Q: The target is the divalent-cation tolerance protein CutA from Gemmatimonas: MTTPVSSSLPDAADASDPVVVALAALPPDLDARAFARGLLEARLVACVSLLPGATSVYRWQGTIEESAETIALLKTTARRVPLLREHMLSQHPYDVPELLVLETSDGLPAYLQWVREEVA

The starting minibinder is: SERERLKYRIEKRKQMVELVEEVLANREDKKESRKKLEEIRILQQVASTRKQSSLLRKAQSTDVSLEEMVEYLEELKKVAKEQIEIHEKEL

The predicted pose of the binder on its target:
Amino acid sequence: MTTPVSSSLPDAADASDPVVVALAALPPDLDARAFARGLLEARLVACVSLLPGATSVYRWQGTIEESAETIALLKTTARRVPLLREHMLSQHPYDVPELLVLETSDGLPAYLQWVREEVA
Amino acid sequence: SERERLKYRIEKRKQMVELVEEVLANREDKKESRKKLEEIRILQQVASTRKQSSLLRKAQSTDVSLEEMVEYLEELKKVAKEQIEIHEKEL
């Protein structure tokens, strides 16, 4: 599907493909490093930070429940997000994976550019 | 496609349910149970939910009693069968 031409994107050259951080949750028994490697090999992300030892607390069918998780912070760009969503649906163990995309308001310019280059 | 993804997950959950039933039927054989629980864990890497993951982890705990393991696995079977039904209706 194509979108209509928009004049606003070319006028914002410094944000033509903004860097985002995607927040995902992985089951603790998944080989999270192998999962991260797959994302990198597909050039869907520039970097994955894995934070083990998290607990999610949530309501499920009227009951408050808890689950152990590994939190993944995925550094990528807005243009990669649609493909990242498809990858998560196909490769993540859960039927409905947690995936939230967070915009960045600022960052070190060299780091931001590196992220853009790695997923281009 | 979404249809192919659902069919794949249904098949893996059915395989998992069979393994759970085998562990429940031969629960006194601790070595064999541990082996089959590991096979279940691998299947859950491609077809799971938070609830499935939590139940299996509790069943694999080094401190779990036989009675507790059975309870967790009965619930795991129930949850997996419910998810199979949901996905089959979506096809």

A: All the structures and binding effects discussed here come from computation, and none from measurement.

Q: Round 1 makes the binder mutations R5K and R9F. Does this variant bind more tightly than the starting design?

A: No, predicted binding is far weaker, so the start remains the current lead. In the binder's first helix, R5 rests against target L89, while R9 forms a salt bridge with target D95 and hydrogen bonds to the backbone of H92 and P93. Phenylalanine can make none of those polar links, which may be why the variant finds no reliable binding position, though R5K could contribute.

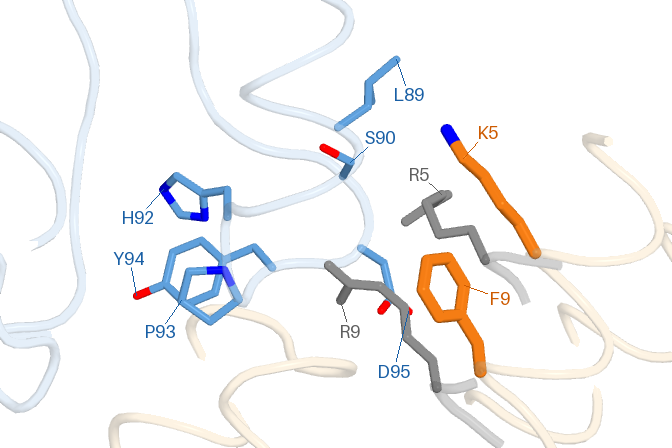
R9F and R5K near target L89, H92, P93 and D95, with old side chains gray, new ones orange and target residues blue. These views use one predicted model apiece and draw its polar contacts as dashes; the description keeps to bonds found in a majority of the models.

Q: Does pairing R5Y with R41N leave binding unchanged in round 2?

A: No, predicted binding goes down. Binder R5 lies against target L89, and R41, in helix 2, grazes target D29. The variant cannot be placed with confidence, so the contacts do not reveal which arginine is missed more.

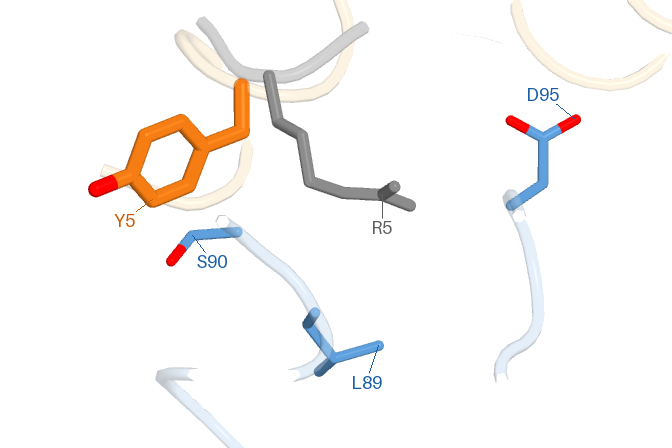
R5Y beside target L89, S90 and D95.

Q: In round 3, does S48W with R50V retain, exceed or fall short of the current lead's binding?

A: It is predicted to fall far short. Binder S48 sits in a loop whose backbone hydrogen bonds to that of target P93 and D95. Binder R50, in helix 3, lies against target Y58, S67 and Y94 and forms salt bridges with E69 and E98. No dependable complex emerges; tryptophan may crowd the loop, and valine lacks arginine's reach and charge.

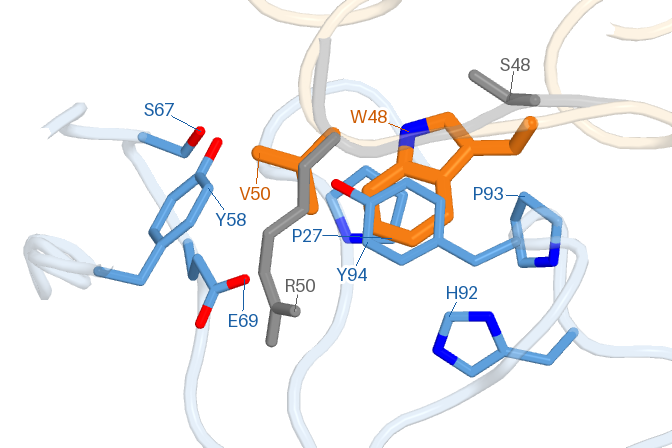
R50V and S48W laid onto the earlier design's pose, near target Y58, E69, P93 and Y94.

Q: Do E2R and V17I enhance binding in round 4?

A: No, computed binding is about the same, and neither is kept. Both helix 1 positions lack a lasting target contact before and after. Elsewhere, binder R41 gains a salt bridge with target D29, while binder R9 and S48 each lose a contact with target P93.

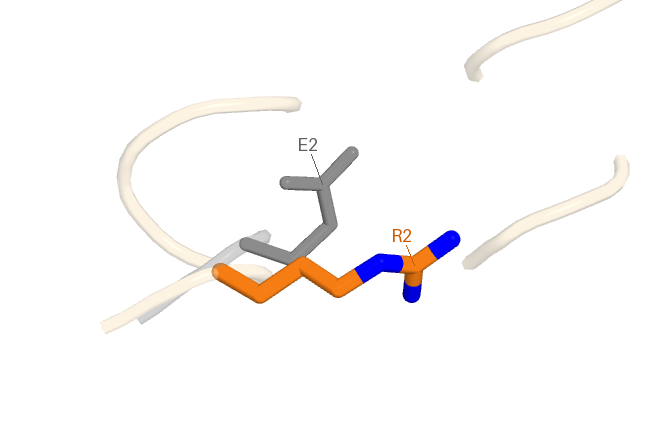
E2R, with no target residue close enough to be drawn.

Q: Would round 5's variant, Q45L with K51G, bind more weakly than the current lead, or more strongly?

A: Far more weakly, the prediction says, with no settled binding position. Binder Q45, in helix 2, only brushes target D29, L30, Q91 and P93, while K51, in helix 3, forms a salt bridge with target E65. Glycine removes that charge and may loosen the helix, but the leucine could share the blame.

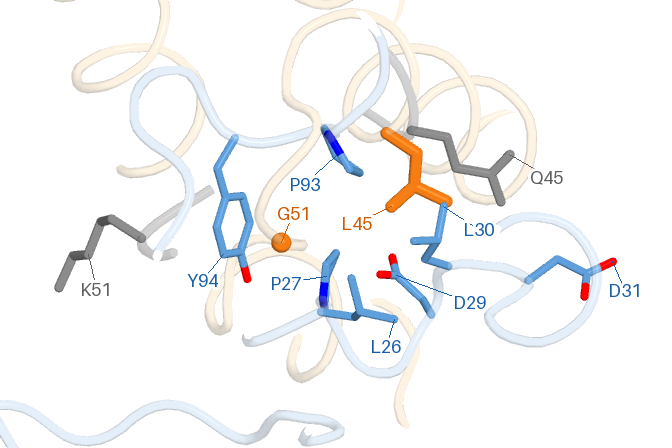
Q45L and K51G laid onto the earlier design's pose, near target D29, L30 and P93.

Q: Round 6 brings Q44N and R57H. Does this variant bind more tightly than the current lead?

A: Yes, it is predicted to bind more tightly and becomes the current lead. In helix 3, binder H57 keeps the arginine's contact with target P28 and adds a hydrogen bond to D29. Position 44, in helix 2, just grazes target P93 either way. Binder R9 settles against target D95 but loses its bond to H92, and binder S48 loses contact with target Y94. A compact ring that can hydrogen bond plausibly suits the P28 and D29 loop, though neither mutation is tested alone.

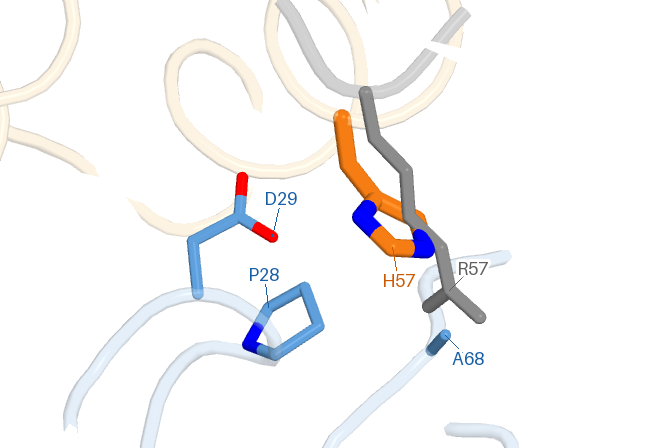
R57H beside target P28, D29 and A68.

Q: Do A47E and E82Q leave binding unchanged in round 7?

A: No, modelled binding drops sharply, and the variant's placement is uncertain. Binder A47, in the loop, lightly touches target P93, and E82, in helix 4, hydrogen bonds to target Q61. A larger, negative side chain at 47 may sit badly near the acidic target D95, but this pair cannot separate the two effects.

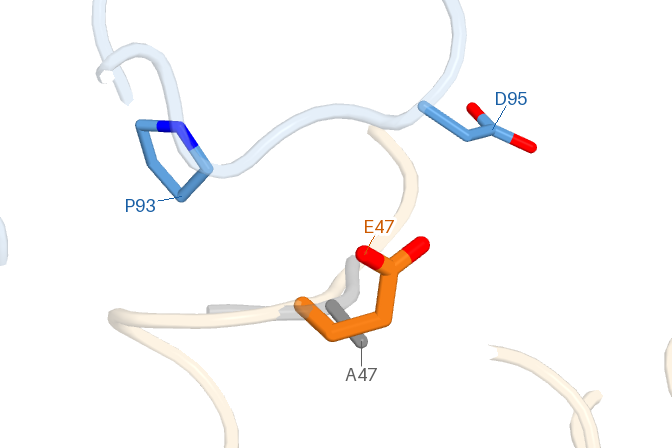
A47E near target P93 and D95.

Q: Round 8 combines R9F and R13P. Does binding match, exceed or fall short of the current lead's?

A: It falls far short in the prediction, with no trustworthy bound arrangement. Binder R9 and R13 both form salt bridges from helix 1 to target D95, and R9 also bonds to the target backbone at P93 and Y94. Both charges disappear, and proline probably disrupts the helix as well.

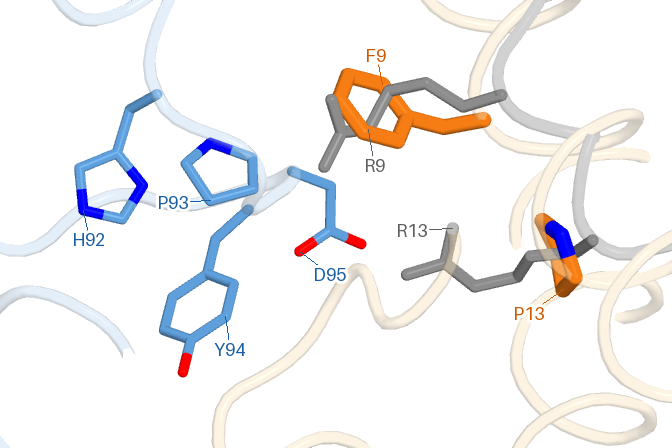
R9F and R13P near target H92, P93, Y94 and D95.

Q: Does R5M with Q45R enhance binding in round 9?

A: No, it reduces predicted binding. In the current lead, binder R5 hydrogen bonds to the backbone of target L89 and D95; methionine holds no steady contact. Binder Q45 bonds to the backbone of target D29, whereas arginine merely skims P93. Binder R9 and H57 lose hydrogen bonds too, suggesting that the disturbance spreads through the polar network.

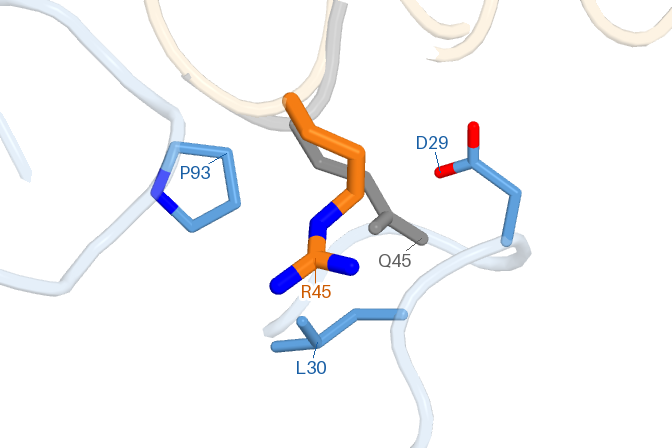
Q45R near target D29, L30 and P93.

Q: Would S48L with E82T, in round 10, bind more weakly or more strongly?

A: Much more weakly, by the prediction. Binder S48 pairs its backbone with target P93 and D95, and binder E82 bonds to target Q61. Leucine may be too bulky for so close an approach and threonine too short to reach, although the new complex is too uncertain to show either.

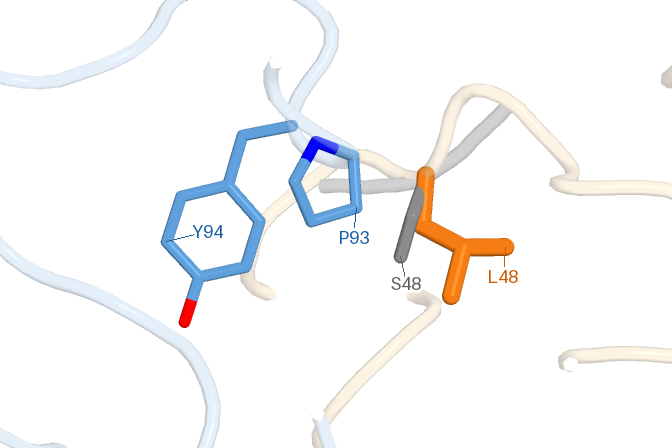
S48L beside target P93 and Y94.

Q: Round 11 tries R9K and H57R. Is binding tighter than the current lead's?

A: No, computed binding is weaker. Binder K9 keeps the salt bridge with target D95 but loses the backbone bonds to P93 and Y94. Binder R57 still meets target P28, without the bond to D29, and binder R5 loses its backbone bonds. Charge alone seems insufficient at position 9, where arginine's branched tip can reach several partners, though H57R may account for some of the loss.

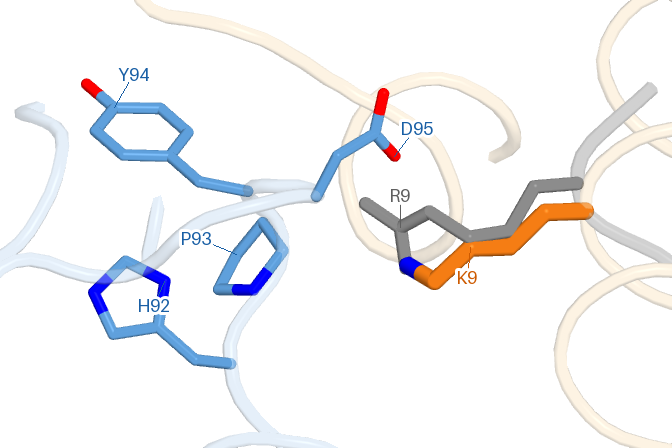
R9K near target H92, P93, Y94 and D95.

Q: Does round 12's pair, R41G and S48R, leave binding unchanged?

A: No, predicted binding falls steeply, and no clear docking position remains. Glycine removes the binder side chain that rests on target D29. Arginine at 48 puts a long side chain where the binder loop hugs target P93, so crowding is again a possible cause.

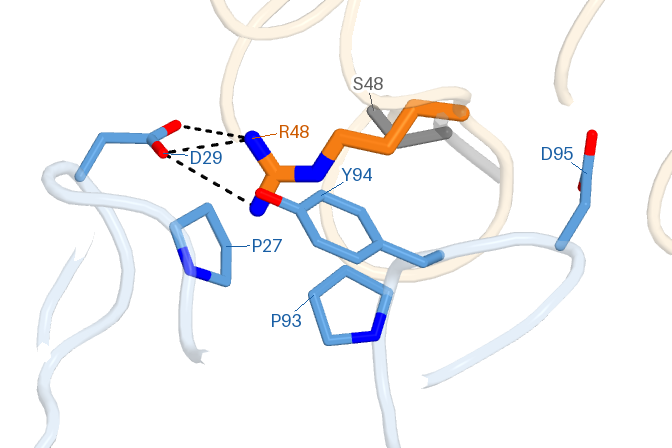
S48R near target P27, D29, P93, Y94 and D95.

Q: With R5K and S48M in round 13, does the binder retain, exceed or fall short of the current lead's binding?

A: It is expected to fall far short, and it cannot be reliably positioned. Lysine may fail to span the backbone of target L89 and D95 as binder R5 does. Methionine, though flexible, is much larger than serine and may obstruct the loop's backbone pairing.

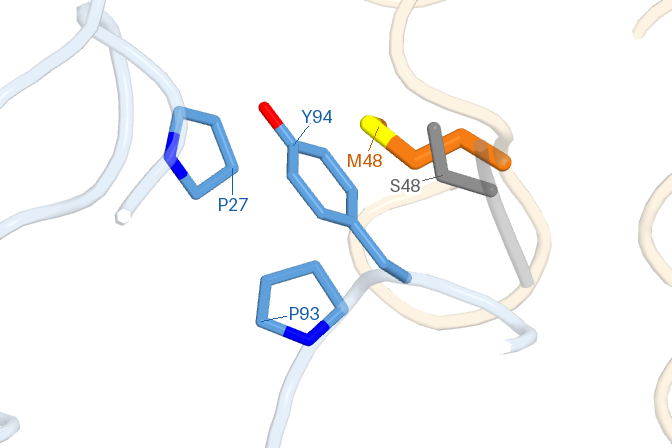
S48M beside target P27, P93 and Y94.

Q: Do R9Y and H57N enhance binding in round 14?

A: No, they reduce modelled binding. Binder Y9 leans on target D95 without arginine's salt bridge or backbone bonds, and binder N57 touches target P28 without bonding to D29. Binder R5 and Q83 also lose hydrogen bonds. New contacts from binder N44 to target D29, and from binder S48 to target Y94 and D95, apparently do not compensate.

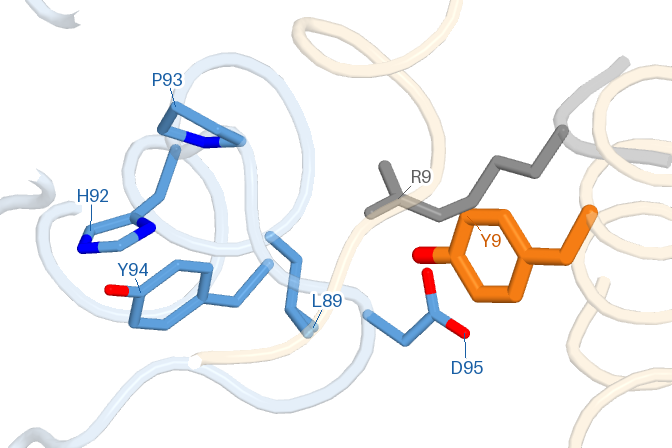
R9Y near target H92, P93, Y94 and D95.

Q: Would Q45N with Q83M, in round 15, bind more weakly than the current lead, or more strongly?

A: More strongly, according to the prediction, and both mutations carry forward. Binder N45 keeps the bond to the backbone of target D29 and now also nestles against L30. Binder R41 gains a bond to that same backbone, and S48 trades packing for another bond to target P93. In helix 4, binder M83 gives up glutamine's hydrogen bond to target D95, and binder H87 loses its own. The shorter amide at 45 may fit well enough to outweigh those losses, but its effect is not isolated.

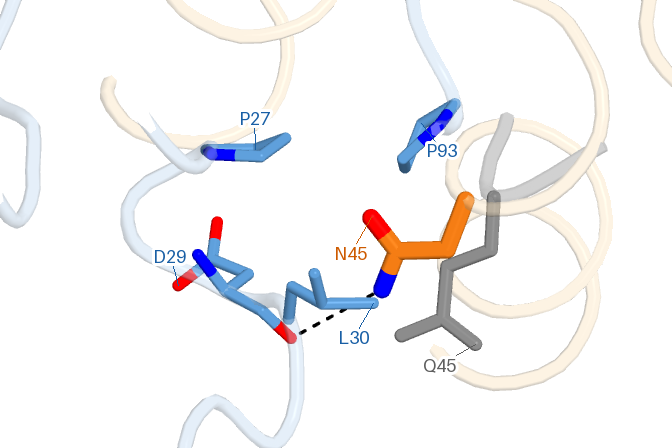
Q45N near target P27, D29, L30 and P93.

Q: Round 16 introduces R5W and H57R. Does this variant bind more tightly?

A: No, predicted binding is far weaker. Binder W5 keeps a bond to the backbone of target L89 but only rests against D95, where arginine also bonds. Binder R57 contacts target P28 and A68, abandoning D29, although binder N44 picks up a bond there. The lost bonds fit a decline without fully explaining its size.

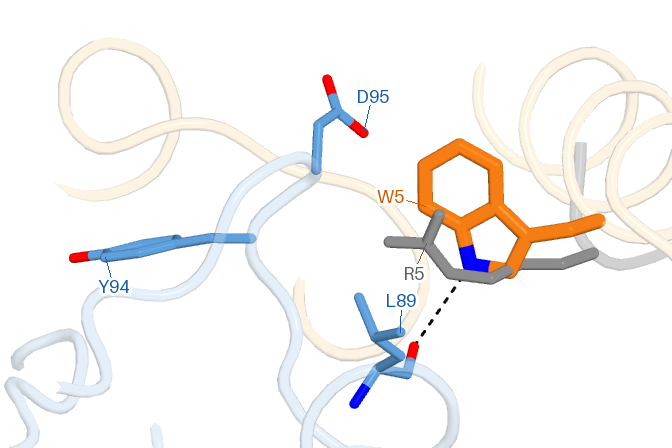
R5W beside target L89, Y94 and D95.

Q: Does R13K with S48L leave binding unchanged in round 17?

A: No, computed binding drops heavily, leaving no convincing complex. Lysine could in principle preserve binder R13's salt bridge with target D95. Suspicion therefore leans toward leucine disturbing the loop's bonds to target P93 and D95, since every variant enlarging binder S48 fares very poorly, though always alongside another mutation.

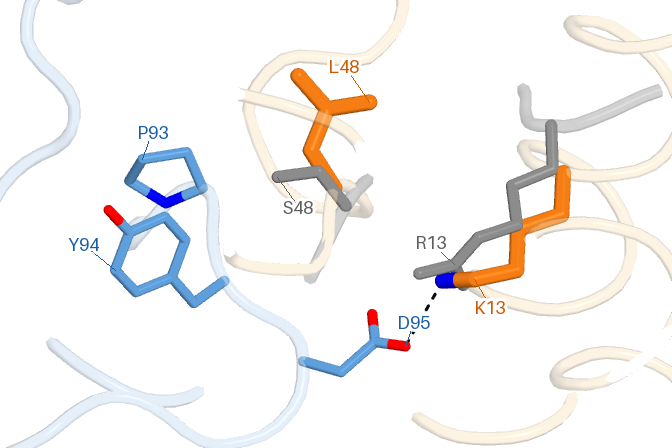
S48L and R13K near target P93, Y94 and D95.

Q: In round 18, does Q60R with E82Q retain, exceed or fall short of the current lead's binding?

A: It is predicted to exceed it and becomes the current lead. In helix 3, binder Q60 hardly reaches target D29, while the longer, positive arginine forms a salt bridge with it. Binder Q82 preserves the hydrogen bond to target Q61, and binder H87 regains its bond to target D95. Both mutations make the binder more positive, which may suit this acidic site. E82Q's presence here also points to A47E as the likelier problem in round 7.

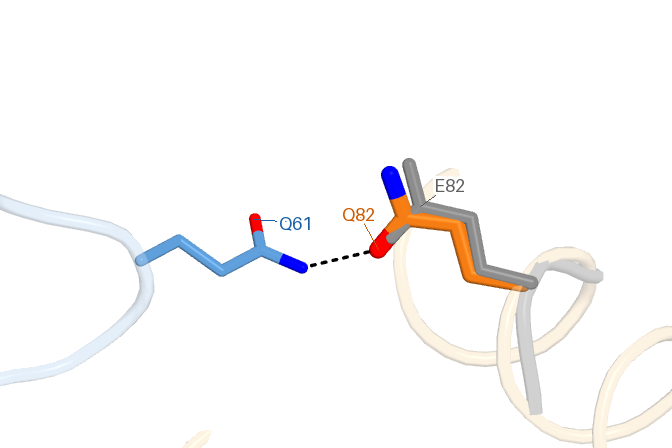
E82Q beside target Q61.

Q: Do R50Y and K51R enhance binding in round 19?

A: No, they reduce predicted binding. Binder Y50 fits against target A25, Y58, S67 and Y94, but replaces the salt bridges to E69 and E98 with hydrogen bonds. Binder R51 keeps the salt bridge with target E65 while losing lysine's contact with W60. Binder S48, Q82 and H87 each lose a hydrogen bond too. A neutral ring probably serves the acidic pair less well, though either mutation could matter.

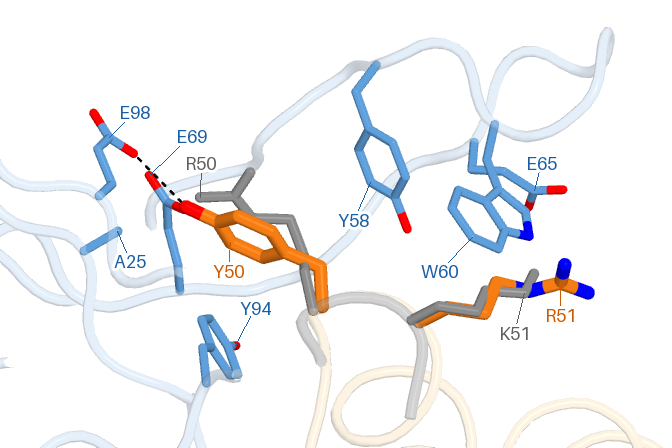
R50Y and K51R among target Y58, W60, E65, E69, Y94 and E98.

Q: Which design ranks best overall?

A: The round 18 design, carrying Q44N, Q45N, R57H, Q60R, E82Q and Q83M. It is predicted to bind far better than the start, with a confidently modelled interface. Its sequence is: SERERLKYRIEKRKQMVELVEEVLANREDKKESRKKLEEIRILNNVASTRKQSSLLHKARSTDVSLEEMVEYLEELKKVAKQMIEIHEKEL

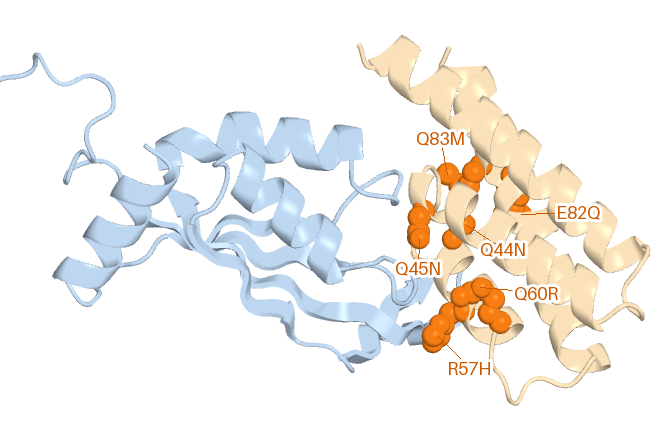
The whole final complex, with the target pale blue, the binder pale orange and side chains that differ from the start as orange spheres.

Q: What does this target want from a binder?

A: The predictions favor positive charges and hydrogen bond donors around three acidic patches. Around target D95, they favor arginines at binder positions 5, 9 and 13, which between them engage its charge and the nearby backbone, supported by binder H87. A small serine at 48 appears to let the two backbones pair.

At the target loop from P28 to L30, they favor arginine at binder 41 and 60, a short amide at 45 and histidine at 57. Every improvement adds a contact here.

Near target E65, E69 and E98, they favor binder R50 and K51, which combine salt bridges with packing against aromatic rings. A neutral glutamine at binder 82 suffices to bond to target Q61.

They disfavor bulk at binder 48, replacing the arginines that surround target D95, a neutral residue at 50, and probably an acid at 47 or glycine and proline in the contacting helices. Because the mutations all come in pairs, each single-position preference remains an inference.